Fitting a helical minibinder to a cystathionine-beta-synthase domain protein

How does a small protein cover a patch of exposed hydrocarbon while also satisfying the polar groups around it? That was the problem posed by this site on a cystathionine-beta-synthase domain harboring protein from Ralstonia. Its helices displayed aliphatic and aromatic side chains, while the neighboring loops and strands offered charges and hydrogen-bonding groups, which are costly to pull out of water unless they find new partners.

The target sequence was: MKVSDILHVKGNTLYTVAPETKLQVAVQTMAEYDIGSLVVMEYGELVGMLTFREIILVLARNNGKVDDGTTIRKVMDDHPLTCTPETEVNEVRRMMLERHARYLPVLDNRTLMGVISFYDVAKAVFEEQNFENKMLKAYIRDWPKEEASED

The starting binder, 67 residues long, was: RRRSSDYSFEEILRALIRALRSSKSPEIKAELFELLKDFLRAVAGNPEVSRELRDLREEVKEFMRRQ

Modelled complex:
Amino acid sequence: MKVSDILHVKGNTLYTVAPETKLQVAVQTMAEYDIGSLVVMEYGELVGMLTFREIILVLARNNGKVDDGTTIRKVMDDHPLTCTPETEVNEVRRMMLERHARYLPVLDNRTLMGVISFYDVAKAVFEEQNFENKMLKAYIRDWPKEEASED
Amino acid sequence: RRRSSDYSFEEILRALIRALRSSKSPEIKAELFELLKDFLRAVAGNPEVSRELRDLREEVKEFMRRQ
Repeated sequence: MKVSDILHVKGNTLYTVAPETKLQVAVQTMAEYDIGSLVVMEYGELVGMLTFREIILVLARNNGKVDDGTTIRKVMDDHPLTCTPETEVNEVRRMMLERHARYLPVLDNRTLMGVISFYDVAKAVFEEQNFENKMLKAYIRDWPKEEASED
Repeated sequence: RRRSSDYSFEEILRALIRALRSSKSPEIKAELFELLKDFLRAVAGNPEVSRELRDLREEVKEFMRRQ
């Protein structure tokens, strides 16, 4: 299973922001659209990522002092972990766990294709395992009966 | 204006609590719940921040008790 398979099922809605956007505007956007991440873009290039983690960290680090002029550029993860549409989902799961990343931008040759979350990965892995279990059970049930007991 | 800077911290934290309450996403609720819990633990050792956040702390604790 590849990242492209998850994006195909999840859909393509992308939320991006400029790095000079004020932090409080970014938080309001995330709440309004019910999303956990914003990809930060400047002149068509990914320059960072903002999630609730970065927001909470800046509140904790600055002893609660965040001024009105604080922008996303000052708070964002400016070297986020990324993947490609061709990355294997189990590799993404490993990357997320090792790096404590809940969201990964998906880039295809510098083009932003989407964002996948740890929840998206976990759901896809769970559903793949359920399918394999159903296929195994179907093969056992349909095994040639001349070698098995009569049902 | 200095007052605006003071409001940004509280406004951001209140927006995060509103996001936690209103989100229809189990993923976002779980993430925000854990982050806010860790935040409250981290600031418990800072009396300046704890004093400024007293009312917000009680609001978050009440929400966490209901979850």

Every structure here was computed, and every gain, loss or neutral effect was a computational estimate rather than a measurement.

The starting binder laid its first two helices across the target's Leu23, Val27, Ala31, Phe52, Ile55, Ile56 and Leu59, with hydrogen bonds to the target's Asp34, Asn63, Asp68, Tyr103 and Ser117. A script chose the mutations, all of them in the binder. Each mutant was built on, and compared with, the best design up to that point, which I will call the incumbent.

We began with F39L, which was predicted to improve binding. In the binder's second helix, Phe39 had rested on the target's Ile56, Leu59 and Ala60, and leucine kept those same partners. Near the binder's N-terminus, Ser5 now met the target's Lys65, and Ser8 packed against its Val66 and hydrogen-bonded to that residue's backbone. Perhaps the smaller side chain let the binder settle more snugly. This mutant became the incumbent.

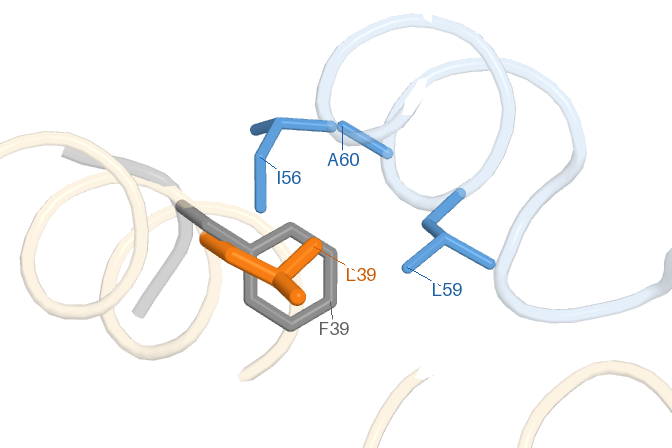
F39L beside the target's Ile56, Leu59 and Ala60, with the old side chain in gray, the new one in orange and target residues in blue. Only one of the repeated predictions is pictured each time, with dashes for its possible hydrogen bonds; the description keeps to bonds found in a majority of the models.

I28M was predicted to impair binding severely. Ile28, early in the second helix, had nestled against the target's Asp34, Ile35, Gly36 and Phe52. With methionine there, no reliable bound arrangement emerged. Both residues are hydrophobic, so I infer that shape mattered, and that a longer, floppier chain could not stand in for compact, branched isoleucine.

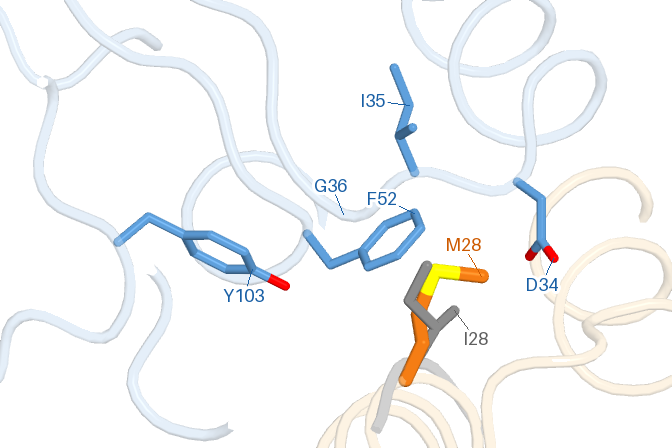
I28M with the target's Asp34, Ile35, Gly36, Phe52 and Tyr103.

With E11S and L32V together, predicted binding was reduced. In the first helix, Glu11 had leaned on the target's Gln24, whereas serine hydrogen-bonded to its Gln28. Valine at 32 still reached the target's Phe52, as leucine had. Other contacts shifted, and the binder's Ser8 lost its hydrogen bond to the target's Asp68 backbone. Shortening two side chains may have loosened the fit, though their effects could not be separated.

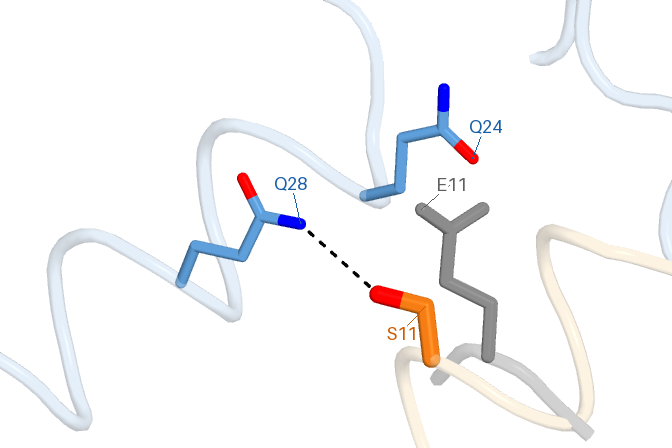
E11S with the target's Gln24 and Gln28.

E27L was predicted to be damaging. Glu27, at the start of the second helix, had hydrogen-bonded to the target's Ser117 and packed on its Tyr119, while lying near the like charge of its Asp120. Leucine removed that possible repulsion but kept only the Tyr119 contact. The binder's Glu31 also stopped packing on the target's Tyr103, and its Asn46 lost a hydrogen bond to the target's Asn63, so the cost may not have been purely local.

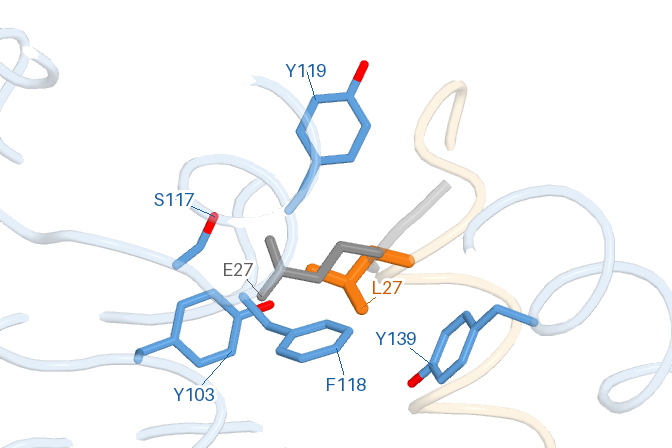
E27L, with the old binder laid onto the new pose, near the target's Tyr103, Ser117, Phe118, Tyr119 and Tyr139.

For K24H with I28M, predicted binding was greatly reduced. Lys24, in the loop between the first two helices, had used its backbone to hydrogen-bond to the target's Asp34, next to where Ile28 packed. The mutant could not be placed on the target with confidence. Since I28M had done the same alone, we learned little about histidine.

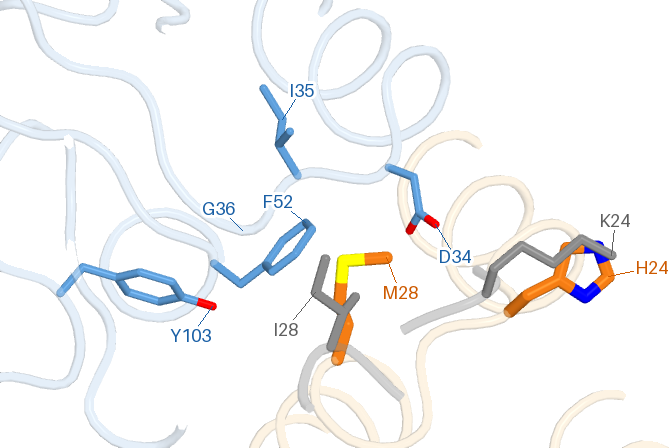
K24H and I28M, laid onto the earlier design's pose, near the target's Asp34, Ile35, Gly36, Phe52 and Tyr103.

The pair L16N and E27I was predicted to be very damaging, and yielded no trustworthy complex. Leu16, in the first helix, had sat among the target's Val27, Phe52, Ile55 and Ile56, where an asparagine amide would find little to hydrogen-bond with. That was a plausible cause, but isoleucine also removed the polar group that Glu27 had offered the target's Ser117.

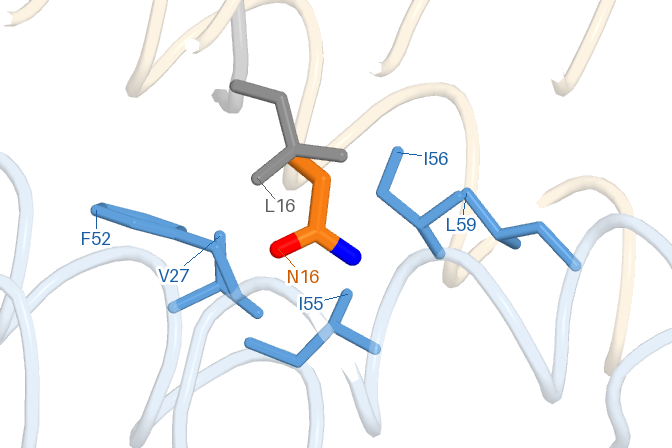
L16N, laid onto the earlier design's pose, among the target's Val27, Phe52, Ile55, Ile56 and Leu59.

S5P with V43L was predicted to be advantageous. In the incumbent, Ser5 had touched the target's Lys65 and Val66, with a backbone hydrogen bond to the latter; proline held no lasting contact. Conversely, Val43 in the second helix had lacked a steady partner, and the longer leucine reached the target's Asn63. That reach may have helped, or proline may have stiffened the N-terminal loop. Both mutations passed into the new incumbent.

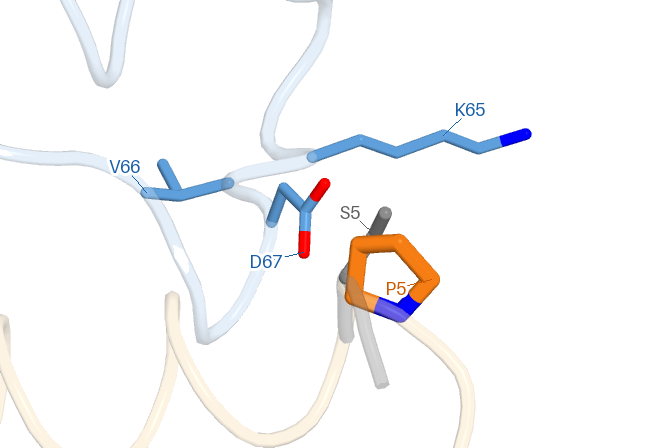
S5P beside the target's Lys65, Val66 and Asp67.

R2N with A15T left predicted binding essentially unchanged. Neither arginine nor asparagine at position 2 engaged the target steadily. Ala15, in the first helix, had only grazed the target's Val27 and Ala31, while threonine packed on its Val27 and Gln28. The extra contact brought no evident net benefit, and the incumbent stayed.

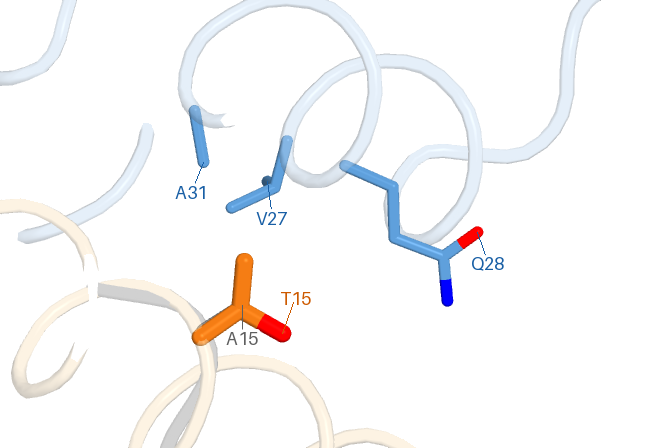
A15T with the target's Val27, Gln28 and Ala31.

L43F with F63A was predicted to impair binding sharply. Phenylalanine at 43 extended leucine's contact with the target's Asn63 to its Leu59 and Ala60, yet the binder's Ser8 lost its packing on the target's Val66 and a hydrogen bond to its Asp68. The binder's own position 63, in the third helix, had no steady target contact before or after. The new ring may have crowded the interface, or removing the old one may have weakened the binder's fold.

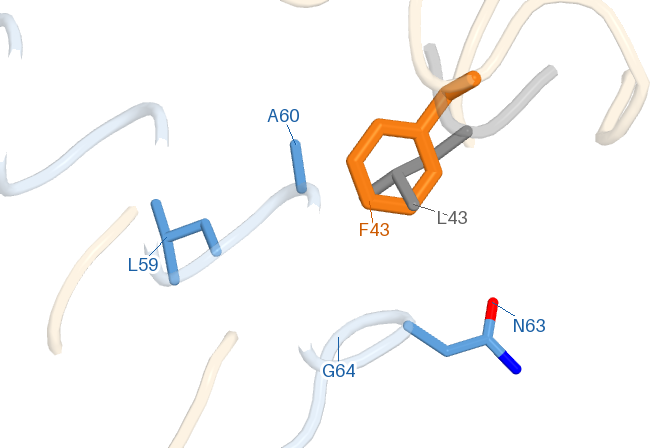
L43F with the target's Leu59, Ala60, Asn63 and Gly64.

Predicted binding was also much reduced by S23K with L32V, which left no dependable pose. Ser23, in the connecting loop, had hydrogen-bonded to the target's Asp34, and Leu32 had packed on its Phe52. Lysine might look attractive beside an aspartate, but its length could prevent it from copying a close hydroxyl bond. An earlier mutant containing Val32 had still docked, which cast suspicion on lysine without isolating it.

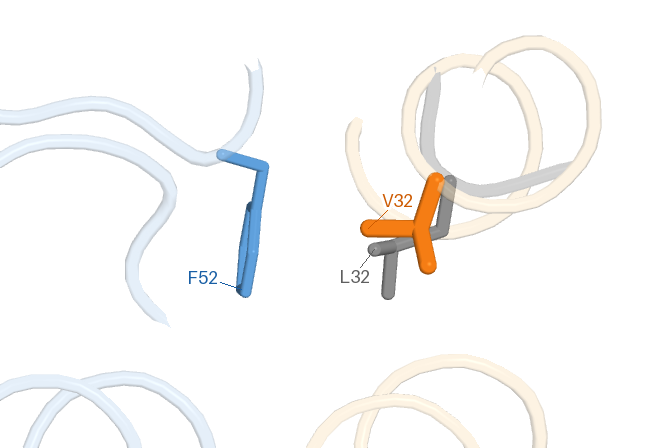
L32V beside the target's Phe52.

L16F with E34K was predicted to be strongly damaging. Phenylalanine retained Leu16's contacts with the target's Val27, Phe52 and Ile55 and added its Ile56. In the second helix, the binder's Glu34 had had no steady partner, and lysine merely brushed the target's Trp143. These contacts did not explain the loss; an oversized ring and the charge reversal were both possible causes.

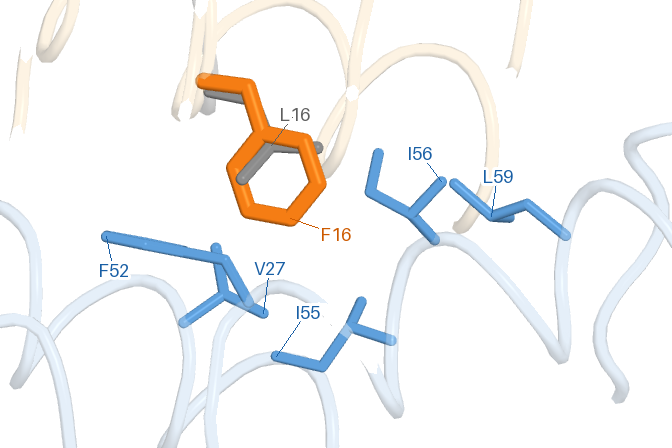
L16F, with the old binder laid onto the new pose, among the target's Val27, Phe52, Ile55, Ile56 and Leu59.

Combining I28T and L43E was predicted to impair binding drastically, and no credible complex formed. Threonine kept isoleucine's branching but offered less hydrocarbon to the target's Ile35 and Phe52. Glutamate put a charge where Leu43 had packed on the target's Asn63. Either could have been responsible, although the result agreed with position 28 being demanding.

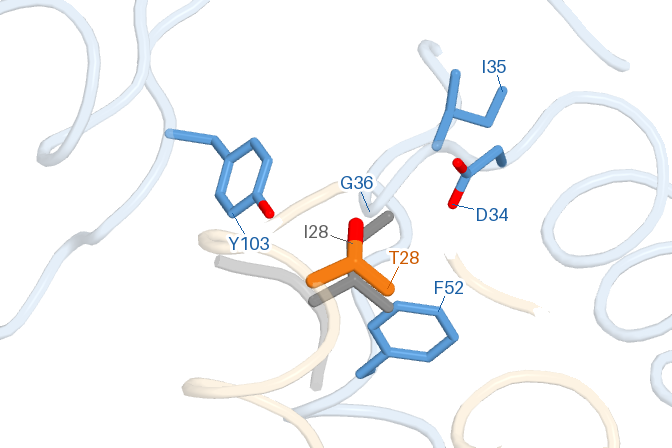
I28T with the target's Asp34, Ile35, Gly36, Phe52 and Tyr103.

R3L was predicted to be tolerated. Neither side chain in this N-terminal loop position held on to the target. The binder's Leu43 picked up the target's Ala60, but that did not unseat the incumbent.

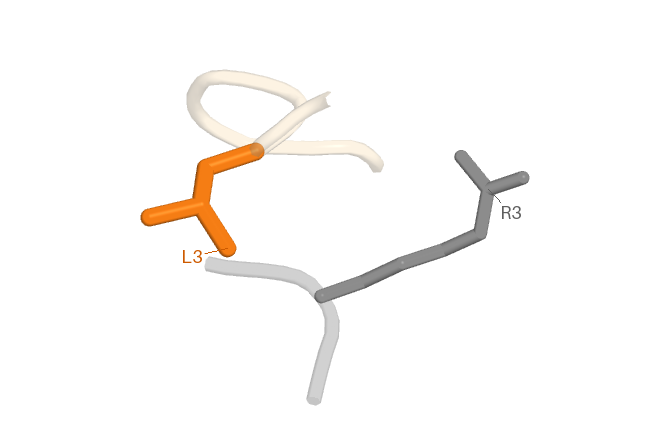
R3L, with the old binder laid onto the new pose and no target residue near enough to draw.

With S8M and E27D, predicted binding was about the same. In the first helix, methionine traded Ser8's hydrogen bond to the target's Asp68 for packing across its Gln24, Val66 and Asp68. Aspartate at 27 gave up the target's Ser117, kept its Tyr119 and formed a salt bridge with its Arg102. These exchanges may have balanced, and neither mutation was kept.

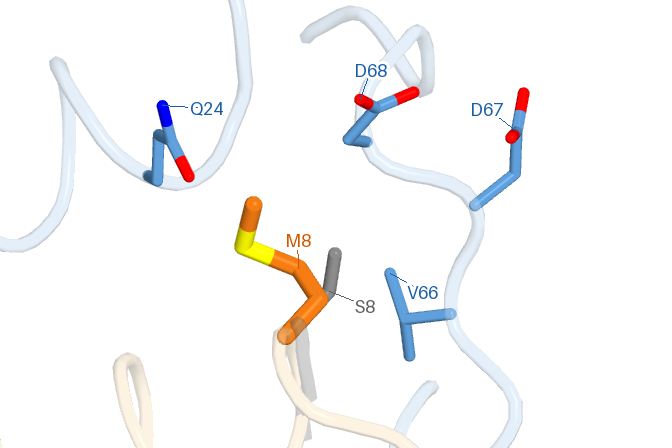
S8M with the target's Gln24, Val66, Asp67 and Asp68.

E27D alone likewise left predicted binding unchanged. Aspartate again packed on the target's Tyr119, this time with neither the Arg102 salt bridge nor the Ser117 hydrogen bond. The Ser117 bond therefore seemed dispensable, and its loss alone was unlikely to explain E27L. By comparison, Met8 in the previous mutant looked roughly neutral too.

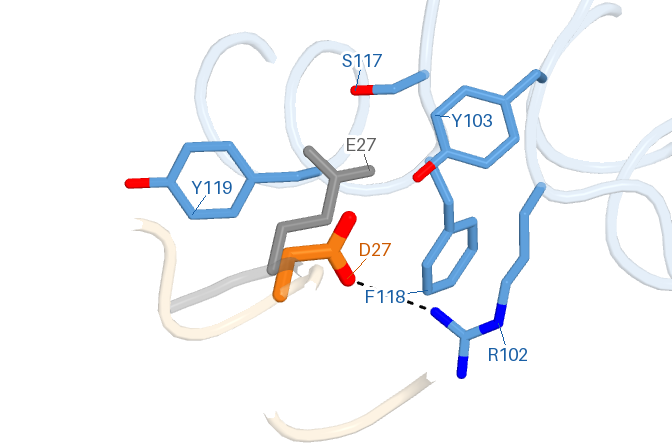
E27D with the target's Arg102, Tyr103, Ser117, Phe118 and Tyr119.

L39M with E48A was predicted to impair binding. Methionine covered the same target residues as leucine: Ile56, Leu59 and Ala60. Glu48, in the loop after the second helix, had formed a salt bridge with the target's Lys65, and alanine put no contact in its place. The loss could have come from that vacancy or from methionine's greater flexibility.

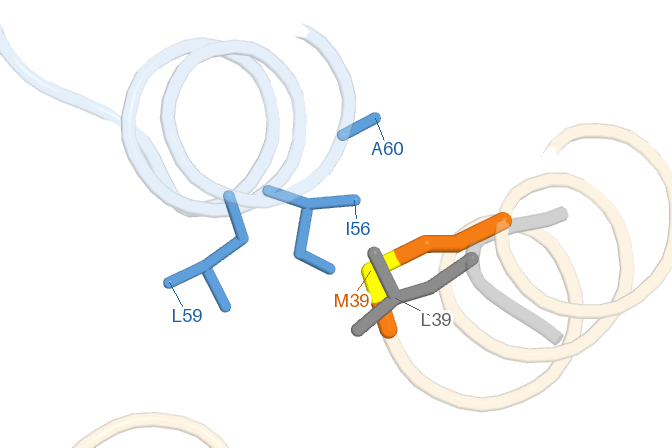
L39M with the target's Ile56, Leu59 and Ala60.

R18Y was predicted to be neutral for binding. Arg18, in the first helix, had made no persistent target contact, and tyrosine only skimmed the target's Ala31, probably burying too little surface to matter. The incumbent stood.

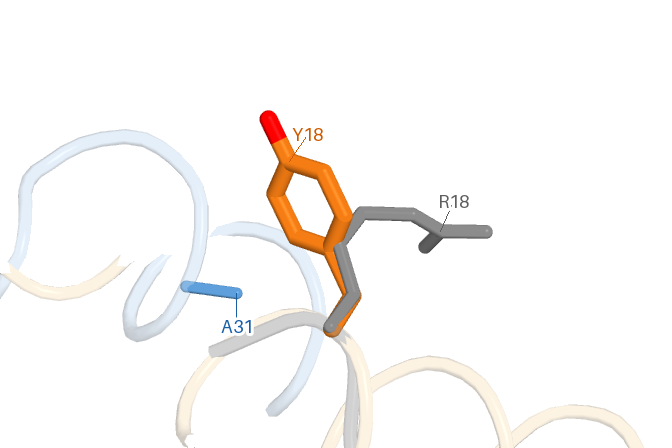
R18Y near the target's Ala31.

A15Y with E27F was predicted to be tolerated, with no clear gain. Tyr15 packed on the target's Val27, Gln28 and Ala31, where alanine had made only glancing contact, and hydrogen-bonded to Gln28. Phe27 dropped the bond to the target's Ser117 and spread over its Arg102, Tyr103, Phe118 and Tyr119. Meanwhile the binder's Ile28 slipped off the target's Asp34 and Phe52, and its Glu31 stopped packing on Tyr103. New contacts seemed to come at the expense of old ones, and neither mutation was retained.

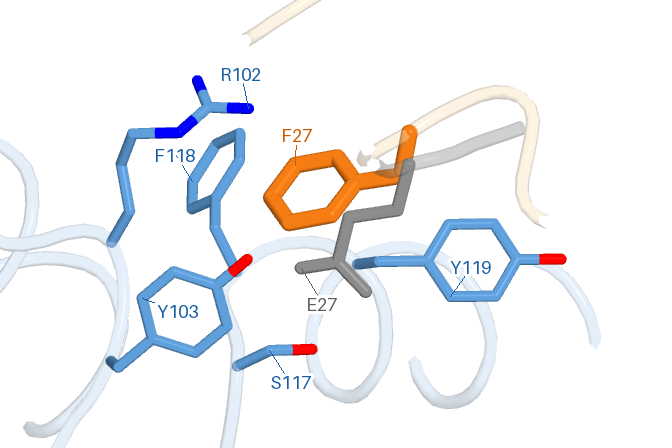
E27F with the target's Arg102, Tyr103, Ser117, Phe118 and Tyr119.

A19I with E48L was predicted to improve binding. In the first helix, Ala19 had touched only the target's Ala31, while isoleucine also reached its Phe52, plausibly filling spare room. Leu48 exchanged the salt bridge to the target's Lys65 for packing on its Asn63, so that bridge was evidently not indispensable. The binder's Leu43 gained the target's Ala60, and its Leu16 lost Val27. Neither mutation could claim sole credit, and both entered the incumbent.

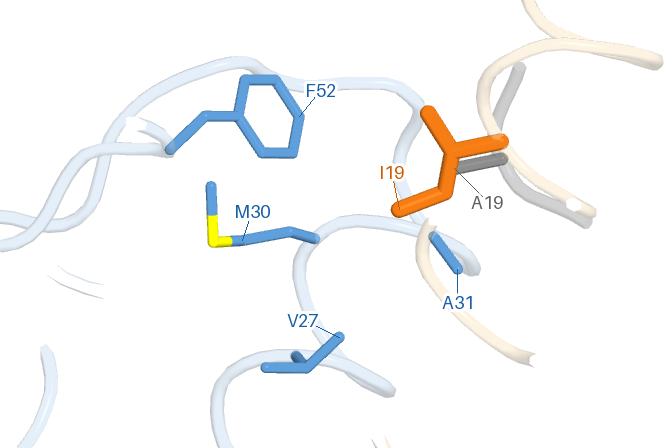
A19I with the target's Val27, Met30, Ala31 and Phe52.

That design was the best overall. It carried S5P, A19I, F39L, V43L and E48L, had a confidently modelled interface, and was predicted to bind far better than the start.

Its sequence was: RRRSPDYSFEEILRALIRILRSSKSPEIKAELFELLKDLLRALAGNPLVSRELRDLREEVKEFMRRQ

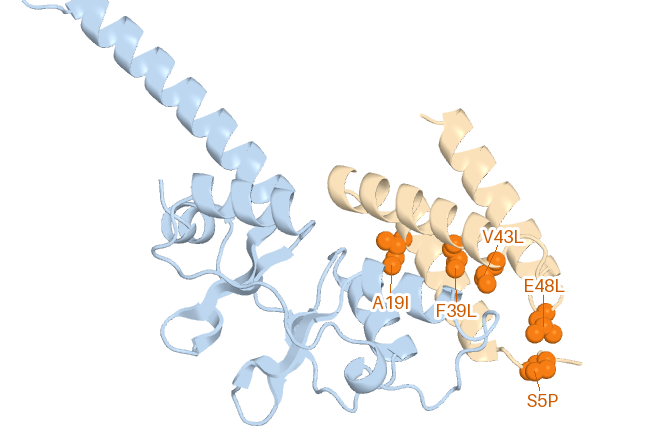
The final complex, with the target in pale blue, the binder in pale orange and side chains that differ from the start as orange spheres.

So what did this target want? The predictions favored a well-fitted, largely aliphatic face. The binder's Leu16, Ile19, Ile28, Leu32 and Leu35 surrounded the target's Phe52, while its Phe9, Ile12, Leu36 and Leu39 covered the stretch around the target's Ile56 and Leu59, although Phe9, Ile12, Leu35 and Leu36 were never varied. The cleanest preferences were isoleucine over methionine at 28 and leucine over phenylalanine at 39. Isoleucine at 19 and leucines at 43 and 48, the latter two near the target's Ala60 and Asn63, were favored as parts of pairs.

At the rim, the favored design kept the binder's Ser23 and the Lys24 backbone bonded to the target's Asp34, and Glu31 paired with the target's Arg102 and Tyr103. Position 27 accepted either acidic residue but fared worse with leucine, while changes at 2, 3, 8, 15 and 18 brought no evident gain. With the caveat that these came in pairs, the predictions argued against polar or aromatic replacements at 16 and 43, threonine at 28, valine at 32 and lysine at 23. Throughout, they favored side chains that suited the available space over those that simply touched more of the target.